# Tuning a nanobody against an Enterobacter O-acetyl-ADP-ribose deacetylase

The target, O-acetyl-ADP-ribose deacetylase from Enterobacter cloacae subsp. cloacae: MKPQIDVIHGDITTMHVDVIVNAANPSLMGGGGVDGAIHRAAGPQLLEACKTVRQQQGECPPGHAVITLAGDLPAKAVIHAVGPIWHGGDRHEASILEEAYRNCLRLAADNGYKTMAFPAISTGVYGYPKAAAATIAVDTVYRYLSLKPMPEKVTFVCFDEETLHLYQRLLTQRGQELEI

The starting binder, a 126-residue nanobody: EVQLLESGGGEVQPGGSLRLSCAASGFSVSSAIMSWYRQAPGKQREWVSTILIRGGTFYAESVKGRFTISRDNAKNTLYLQMSSLRAEDTAVYYCAAVTPPGPDDESERASGRVYWGQGTLVTVKP

Modelled complex:
């Protein structure tokens, strides 16, 4: 079946999907940007769930992901994923970012979730160049959905117009090149 | 196999009380974060209450002071005591749990499992 991948300009905290992804830091204790917005919308029980995960298994390393319930969010769950900090590209940042996306997809599949939404990971204060990060995100998700039955649909939720246009171009290009 | 089985729903008059139960198997309720959610007809699912592994409790604003979440570790059961019920509390109530990874799962880079029950209907008559 052909991969179902959409991109929108919008607010991930309002998405009616099975699971949304949070761009988290290794502490899982919240932050600014999309992480802060997700915690505010979910309510304090989300931070307490993250504290529990932290106490049981320690920090969440770059490339890793953990799942919690979603509190007040419309989604059923939140996958907290940690991307790499950009140091110029020669510290395995590309493979760590790919791993973060792949682990989110695996965790959604393992939990039986059909629909999921991603923010941009690592392109805020972590400094990953937007075009390179978008390429990794689209390629990783497209390849995964081409080979696996679950999740069935992925939506990229972009905070700004630049990111939206990058994802739109990449998805159009990918769809034309990989018509299967 | 993990299972969550809700019971205790039914019809009740406004101002009445009910206690919901969620019998868990395949994990200990004392080692999971557990929650109640509800879904009214034609509406999206909404969060009601959560109890943390260490016993801290949280409630949606719409139910504070009227609902109490608790658990009985010996019976491996989660409870929701509902009082002062109102028509807007009519919904299917779902039990949910997030279990931590087991010892054999600690090397996995993608951890956690979320479980949902099948729900129990609460109807508060107009």
């Amino acid at each position: 079946m052909k991969p179902q991948i959409d991109v929108i300009h919008g607010d991930i905290t309002t998405m009616h999907v099975d699971v949304i992804v949070n761009a988290a830091n290794p502490s899982l204790m919240g932050g600014g940007g999309v992480d802060g917005a997700i915690h505010r919308a979910a309510g304090p029980q989300l931070l307490e769930a993250c504290k529990t995960v932290r106490q049981q298994q320690g920090e969440c390393p770059p490339g890793h992901a953990v799942i919690t319930l979603a509190g007040d969010l419309p989604a059923k769950a939140v996958i907290h994923a940690v991307g790499p900090i950009w140091h110029g590209g020669d510290r395995h940042e590309a493979s760590i970012l790919e791993e973060a996306y792949r682990n989110c997809l695996r965790l959604a599949a393992d939990n039986g979730y059909k629909t999921m939404a991603f923010p941009a990971i690592s392109t805020g204060v972590y400094g990953y160049p937007k075009a390179a990060a978008a390429t990794i995100a689209v390629d990783t998700v497209y390849r995964y959905l081409s080979l696996k039955p679950m999740p069935e649909k992925v939506t990229f939720v972009c905070f700004d117009e630049e990111t939206l246009h990058l994802y739109q171009r990449l998805l159009t290009q990918r769809g034309q090149e990989l018509e299967i | 196999e993990v299972q969550l089985l809700e019971s205790g729903g039914g019809e009740v008059q406004p101002g009445g009380s009910l206690r919901l139960s969620c019998a868990a198997s395949g994990f200990s309720v004392s080692s999971a974060i557990m929650s109640w959610y509800r879904q009214a007809p034609g509406k999206q699912r909404e969060w009601v209450s959560t109890i943390l592994i260490r016993g801290g409790t949280f409630y949606a604003e719409s139910v504070k002071g009227r609902f109490t979440i608790s658990r009985d570790n010996a019976k491996n059961t989660l409870y929701l005591q509902m009082s002062s019920l109102r028509a807007e509390d009519t919904a299917v109530y779902y039990c949910a749990a997030v279990t931590p990874p087991g010892p054999d799962d600690e090397s996995e880079r993608a951890s956690g499992r979320v479980y949902w029950g099948q729900g129990t209907l609460v109807t508060v008559k107009p």

The site spanned two helical stretches of the target, around Gln45 to Gln57 and Glu99 to Asn111, plus a strand carrying Ala65 and Ile67 and nearby loops. The nanobody's CDR1 and CDR2 loops met the first stretch, while its long CDR3 lay along the strand and the second. Numbering is sequential along each chain and follows no antibody scheme.

All structures and binding outcomes here were computed, not measured. A script chose the swaps, and each variant was compared with the template, the best design up to that point.

## 1. F58V

Phe58, in CDR2, rested against the target's Pro44, Gln45 and Glu48. With valine there, predicted binding was far weaker. The variant had no reliable bound pose, so the cause is uncertain, but valine may have been too short to cover this patch.

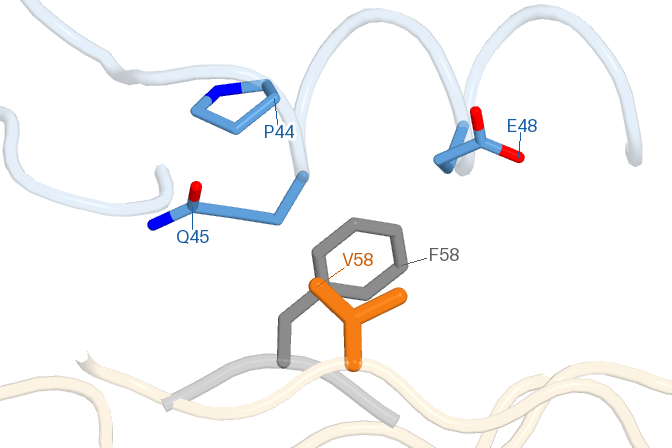
F58V near target Pro44, Gln45 and Glu48, with the old side chain gray, the new one orange and target residues blue. Dashes in these pictures mark polar contacts in a single prediction; the text counts only contacts that most of the models share.

## 2. V98W/R113F

In CDR3, Val98 touched target Thr68 and Leu69, and Arg113 lay against target Asp110. The pair brought a large predicted loss, and the binder could not be placed with confidence. Tryptophan may have crowded a snug space, or phenylalanine may have suited an acidic neighbor poorly.

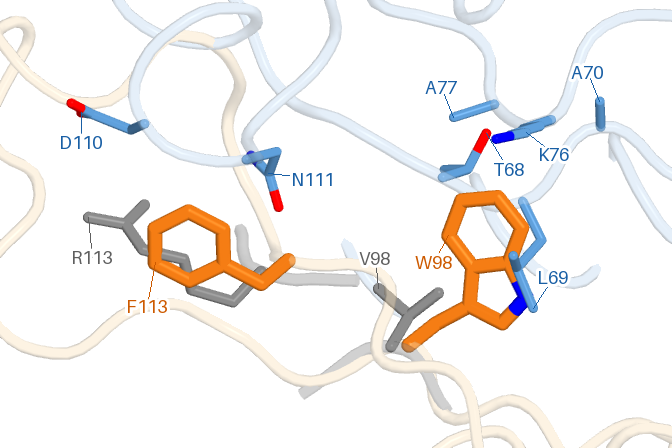
V98W/R113F laid onto the template's pose, near target Thr68, Leu69 and Asp110.

## 3. R54H/R113Q

The binder's Arg54 only grazed target Gln55, while its Arg113 contacted target Asp110. This variant was expected to be a much weaker binder. No dependable pose emerged to explain why, although removing two positive charges could have mattered at a site with several acidic residues.

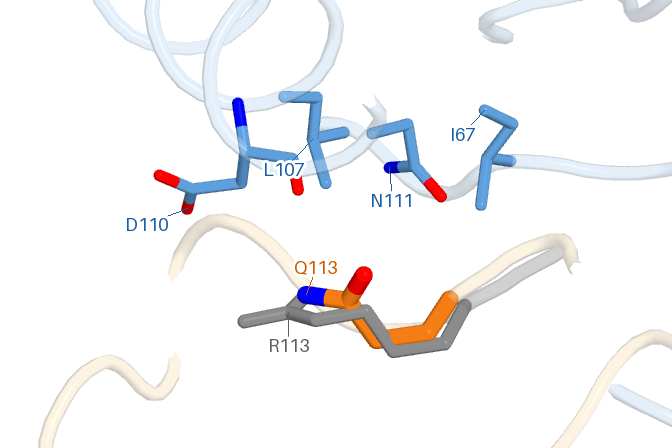
R113Q beside target Ile67, Leu107, Asp110 and Asn111.

## 4. R54L/S111R

Arg54 was swapped again, now with CDR3's Ser111, which hydrogen-bonded to target Gln57 and paired backbone to backbone with target Ala65 and Ile67. Predicted binding fell sharply, leaving no convincing pose. A residue held so close to the strand may lack room for arginine, but neither swap was tested alone.

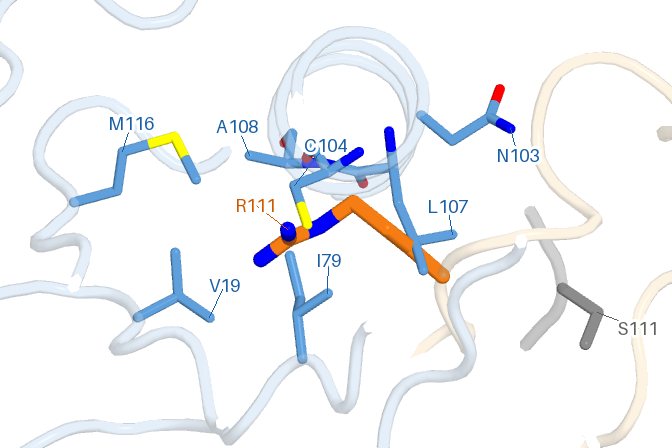
S111R laid onto the template's pose, near target Asn103, Cys104 and Leu107.

## 5. S107D/V114M

In CDR3, Ser107 had no steady partner, while Val114 touched target Ile67 and Leu69 and made a backbone hydrogen bond to target Asn111. The modelled interface improved, and both swaps entered the template.

Asp107 formed a salt bridge with target Arg106. Met114 kept the backbone bond and lay across target Leu69, Lys76 and Ala77. The charge pair, the longer hydrophobic reach or both apparently outweighed the loss of hydrogen bonds from the binder's framework residues Tyr37 and Arg45.

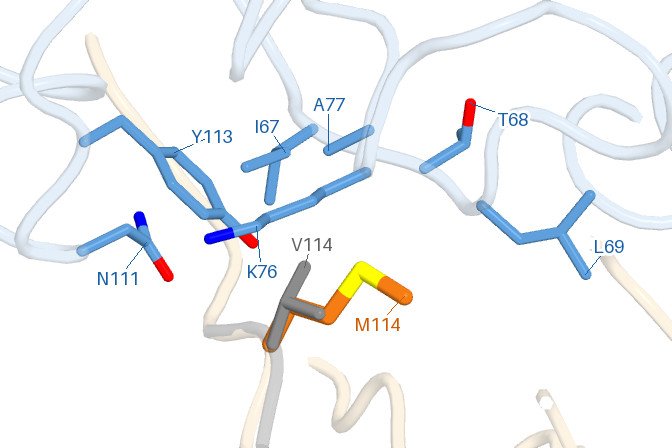
V114M among target Ile67, Leu69, Lys76, Ala77 and Asn111.

## 6. P100Y

Pro100, in CDR3, sat against target Gln56. Tyrosine gave a predicted gain and was carried forward. It contacted target Val53 and Val66 and hydrogen-bonded to the backbone of target Ile67, while the binder's Ile53 picked up the Gln56 contact. Tyrosine probably fitted because its ring can cover hydrophobic surface while delivering a hydroxyl to the strand.

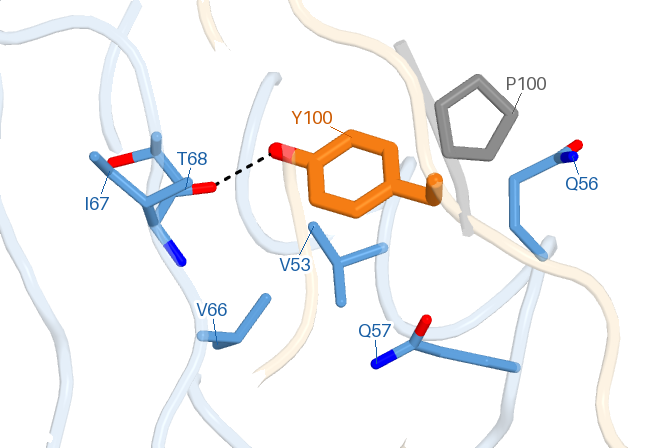
P100Y with target Val53, Gln56, Val66 and Ile67.

## 7. Y100T/R109Q

Tyr100 linked the target's helix and strand. The binder's Arg109 touched target His64, paired with the backbone of target Ala65 and formed a salt bridge with target Glu99. Replacing both made predicted binding weaker.

Thr100 merely brushed target Val53 and Gln56. Gln109 kept the His64 and Ala65 contacts but traded the salt bridge for a hydrogen bond to target Asn103. Either change could have been responsible.

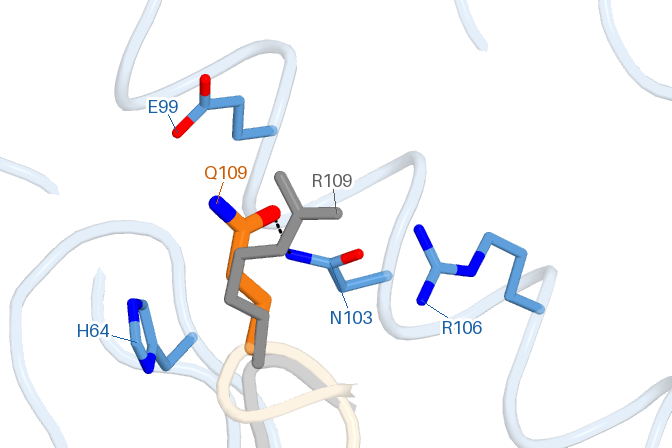
R109Q with target His64, Glu99, Asn103 and Arg106.

## 8. G112H

The backbone of the binder's Gly112 hydrogen-bonded to target Asn111. Histidine caused a large predicted loss, with no trustworthy pose. Glycine takes little space and allows unusual backbone angles, and CDR3 may have needed either property here.

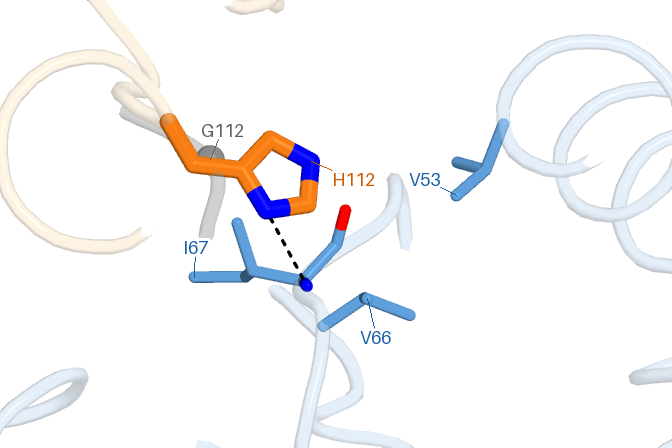
G112H near target Val53, Val66 and Ile67.

## 9. Y100P/R113K

Tyr100 engaged target Val53, Val66 and Ile67, whereas the binder's Arg113 now only skimmed target Ile67, Asp110 and Asn111. The modelled interface deteriorated badly. Pro100 returned to target Gln56, Lys113 hydrogen-bonded to the backbone of target Asp110, and the binder's Gly112 lost its hydrogen bond. Given variant 6, removing the tyrosine probably explained at least part of the drop.

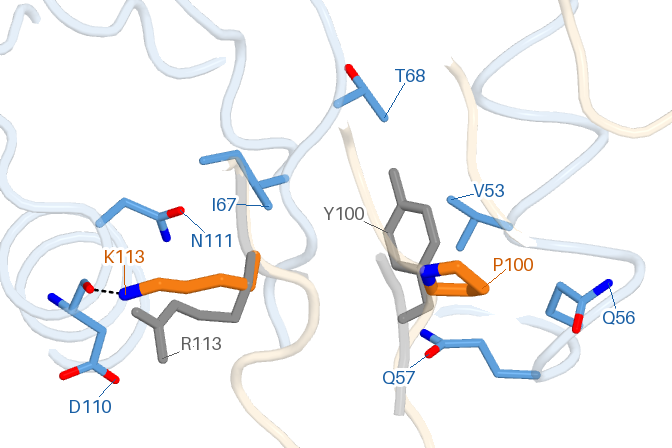
Y100P/R113K with target Val53, Gln56, Ile67 and Asp110.

## 10. Y100V

This swap changed only Tyr100, the partner of two target valines and the strand's backbone. Predicted binding was much weaker. Val100 touched target Thr52, Val53 and Gln56 but did not reach the strand, and the binder's Gly112 again lost its bond. Hydrophobic contact with the helix alone seemed insufficient.

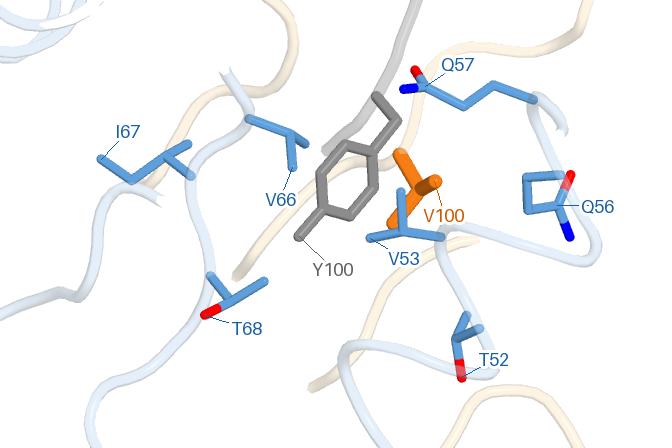
Y100V with target Thr52, Val53, Gln56, Val66 and Ile67.

## 11. R54G/A110R

Arg54 leaned on target Gln55, and CDR3's Ala110 nestled against target Asn103 and Leu107. The result was a large predicted loss.

Gly54 made no steady contact, and Arg110 exchanged alanine's packing for a backbone hydrogen bond to target Gln57. The binder's Asp107 lost its salt bridge, and its Arg109 let go of target His64 and Ala65. A bulky residue at 110 may have displaced the loop, though R54G could also have contributed.

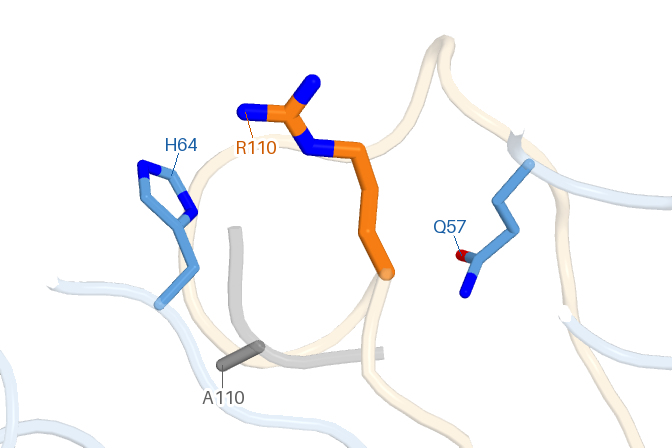
A110R near target Gln57 and His64, with the template laid onto the new pose.

## 12. F58Y/R109N

In this template Phe58 touched only target Glu48, and Arg109 still formed its salt bridge to target Glu99. The variant was expected to be a weaker binder. Tyr58 added contact with target Gln45, and Asn109 hydrogen-bonded to target His64, but the salt bridge was gone. Variant 7 shared that loss, suggesting that the charge mattered, although neither variant isolated it.

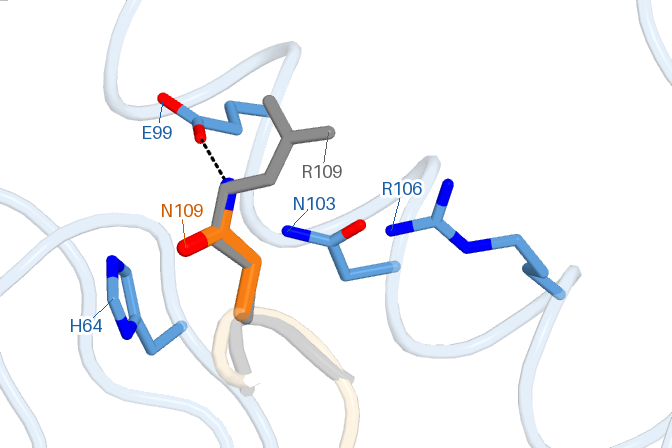
R109N beside target His64, Glu99, Asn103 and Arg106.

## 13. R54H/A110Q

The binder's Arg54 met target Gln55, and its Ala110 met target Asn103 and Leu107. With these swaps, the modelled interface deteriorated sharply. His54 had no lasting partner, and Gln110 scarcely reached target Gln57 and Asp110. The binder's Asp107 and Arg109 lost the same contacts as in variant 11, again consistent with a displaced loop.

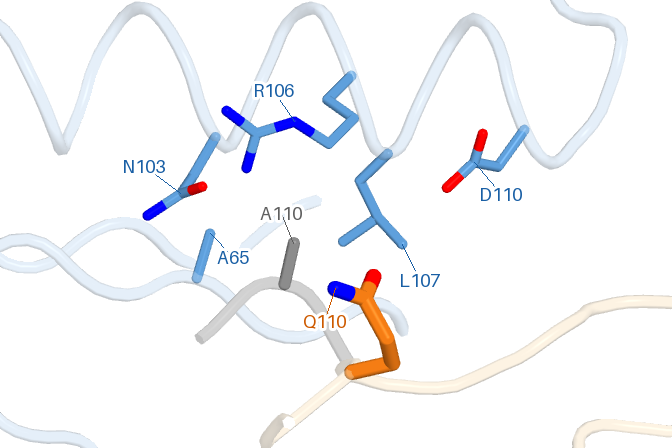
A110Q among target Ala65, Asn103, Leu107 and Asp110.

## 14. I33W

Ile33, in CDR1, sat on target Ala49 and Thr52. Tryptophan made predicted binding far weaker. It kept both contacts and added target Val53, Thr68 and Leu69, so the contacts alone did not explain the result. The large ring may have been a strained fit.

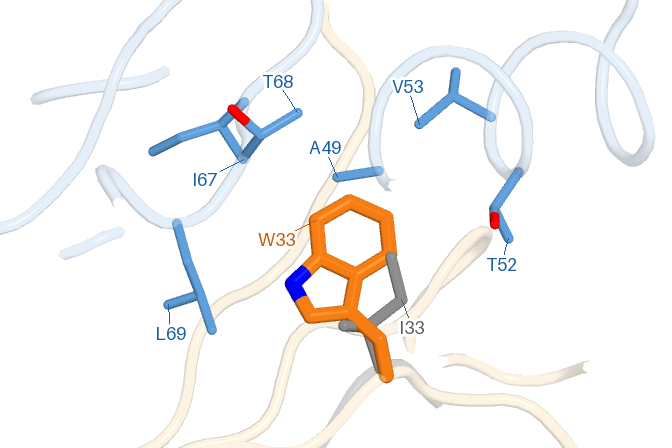
I33W with target Ala49, Thr52, Val53, Thr68 and Leu69.

## 15. A110S

Here Ala110, tucked against target Asn103 and Leu107, was changed alone. A predicted loss followed. Ser110 only grazed target Leu107, and the binder's Arg109 and Ser111 both lost their backbone bonds to target Ala65. Even an added hydroxyl seemed enough to unsettle the loop's pairing with the strand.

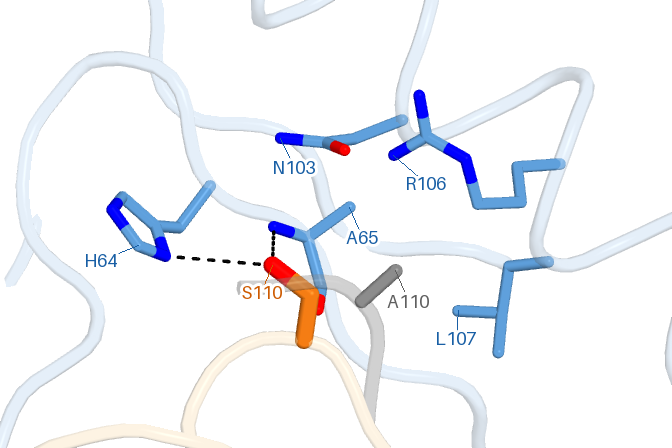
A110S with target His64, Ala65, Asn103 and Leu107.

## 16. I33Q

Ile33, on target Ala49 and Thr52, was next swapped for a polar residue. This variant was expected to bind more weakly. Gln33 retained only the Ala49 contact. Together with the tryptophan result, that suggested a preference for a medium-sized hydrophobic side chain.

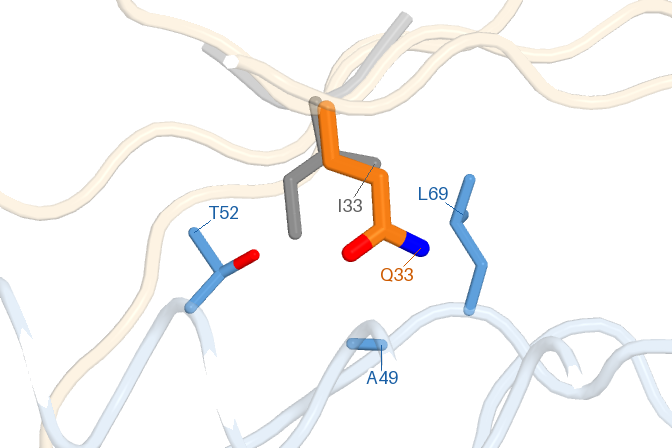
I33Q near target Ala49, Thr52 and Leu69.

## 17. F58I

The template's Phe58 rested on target Glu48 alone. With isoleucine, predicted binding was stronger, and the swap was kept. Ile58 touched both target Gln45 and Glu48, perhaps fitting the carbon portions of their side chains better than a flat ring. Valine's poor showing may have reflected its shorter reach, though it was tried on an earlier template.

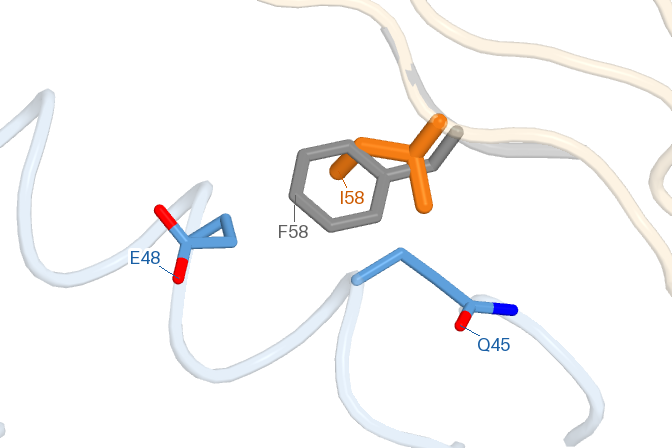
F58I beside target Gln45 and Glu48.

## What this target wants from a binder

The best design carried F58I/P100Y/S107D/V114M, and its predicted binding was far stronger than the start's, with a confidently modelled interface.

Its sequence: EVQLLESGGGEVQPGGSLRLSCAASGFSVSSAIMSWYRQAPGKQREWVSTILIRGGTIYAESVKGRFTISRDNAKNTLYLQMSSLRAEDTAVYYCAAVTYPGPDDEDERASGRMYWGQGTLVTVKP

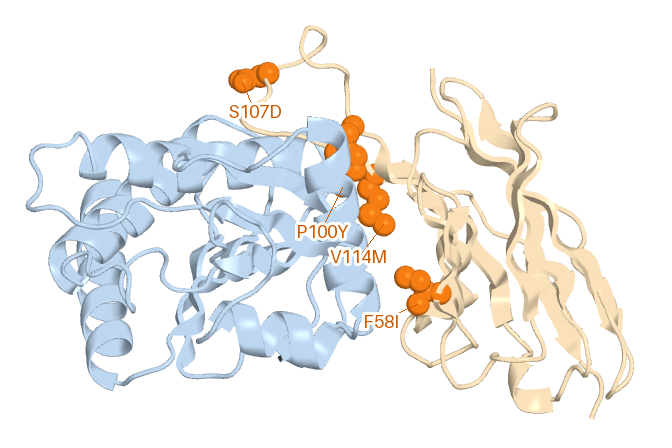
The whole final complex, with the target pale blue, the binder pale orange and side chains that differ from the start as orange spheres.

The predictions favored a CDR3 held closely against the target's strand. Binder residues 109 and 111 supplied backbone pairing, and Tyr100 covered target Val53 and Val66 while bonding to the Ile67 backbone. Alanine at 110 and glycine at 112 appeared to permit that close fit.

They also favored complementary charges, with Asp107 facing target Arg106 and Arg109 facing target Glu99, along with Met114 over target Leu69. That evidence came from paired swaps, as did the case for keeping the binder's Arg54, Val98, Ser111 and Arg113, so it is less certain. On the target's first helical stretch, isoleucine fared best at binder positions 33 and 58.

The predictions argued against larger or more polar residues at binder position 110, histidine at 112, shorter residues at 100, valine at 58, and tryptophan or glutamine at 33. They favored side chains sized to their space, and extra contacts alone did not ensure a predicted gain.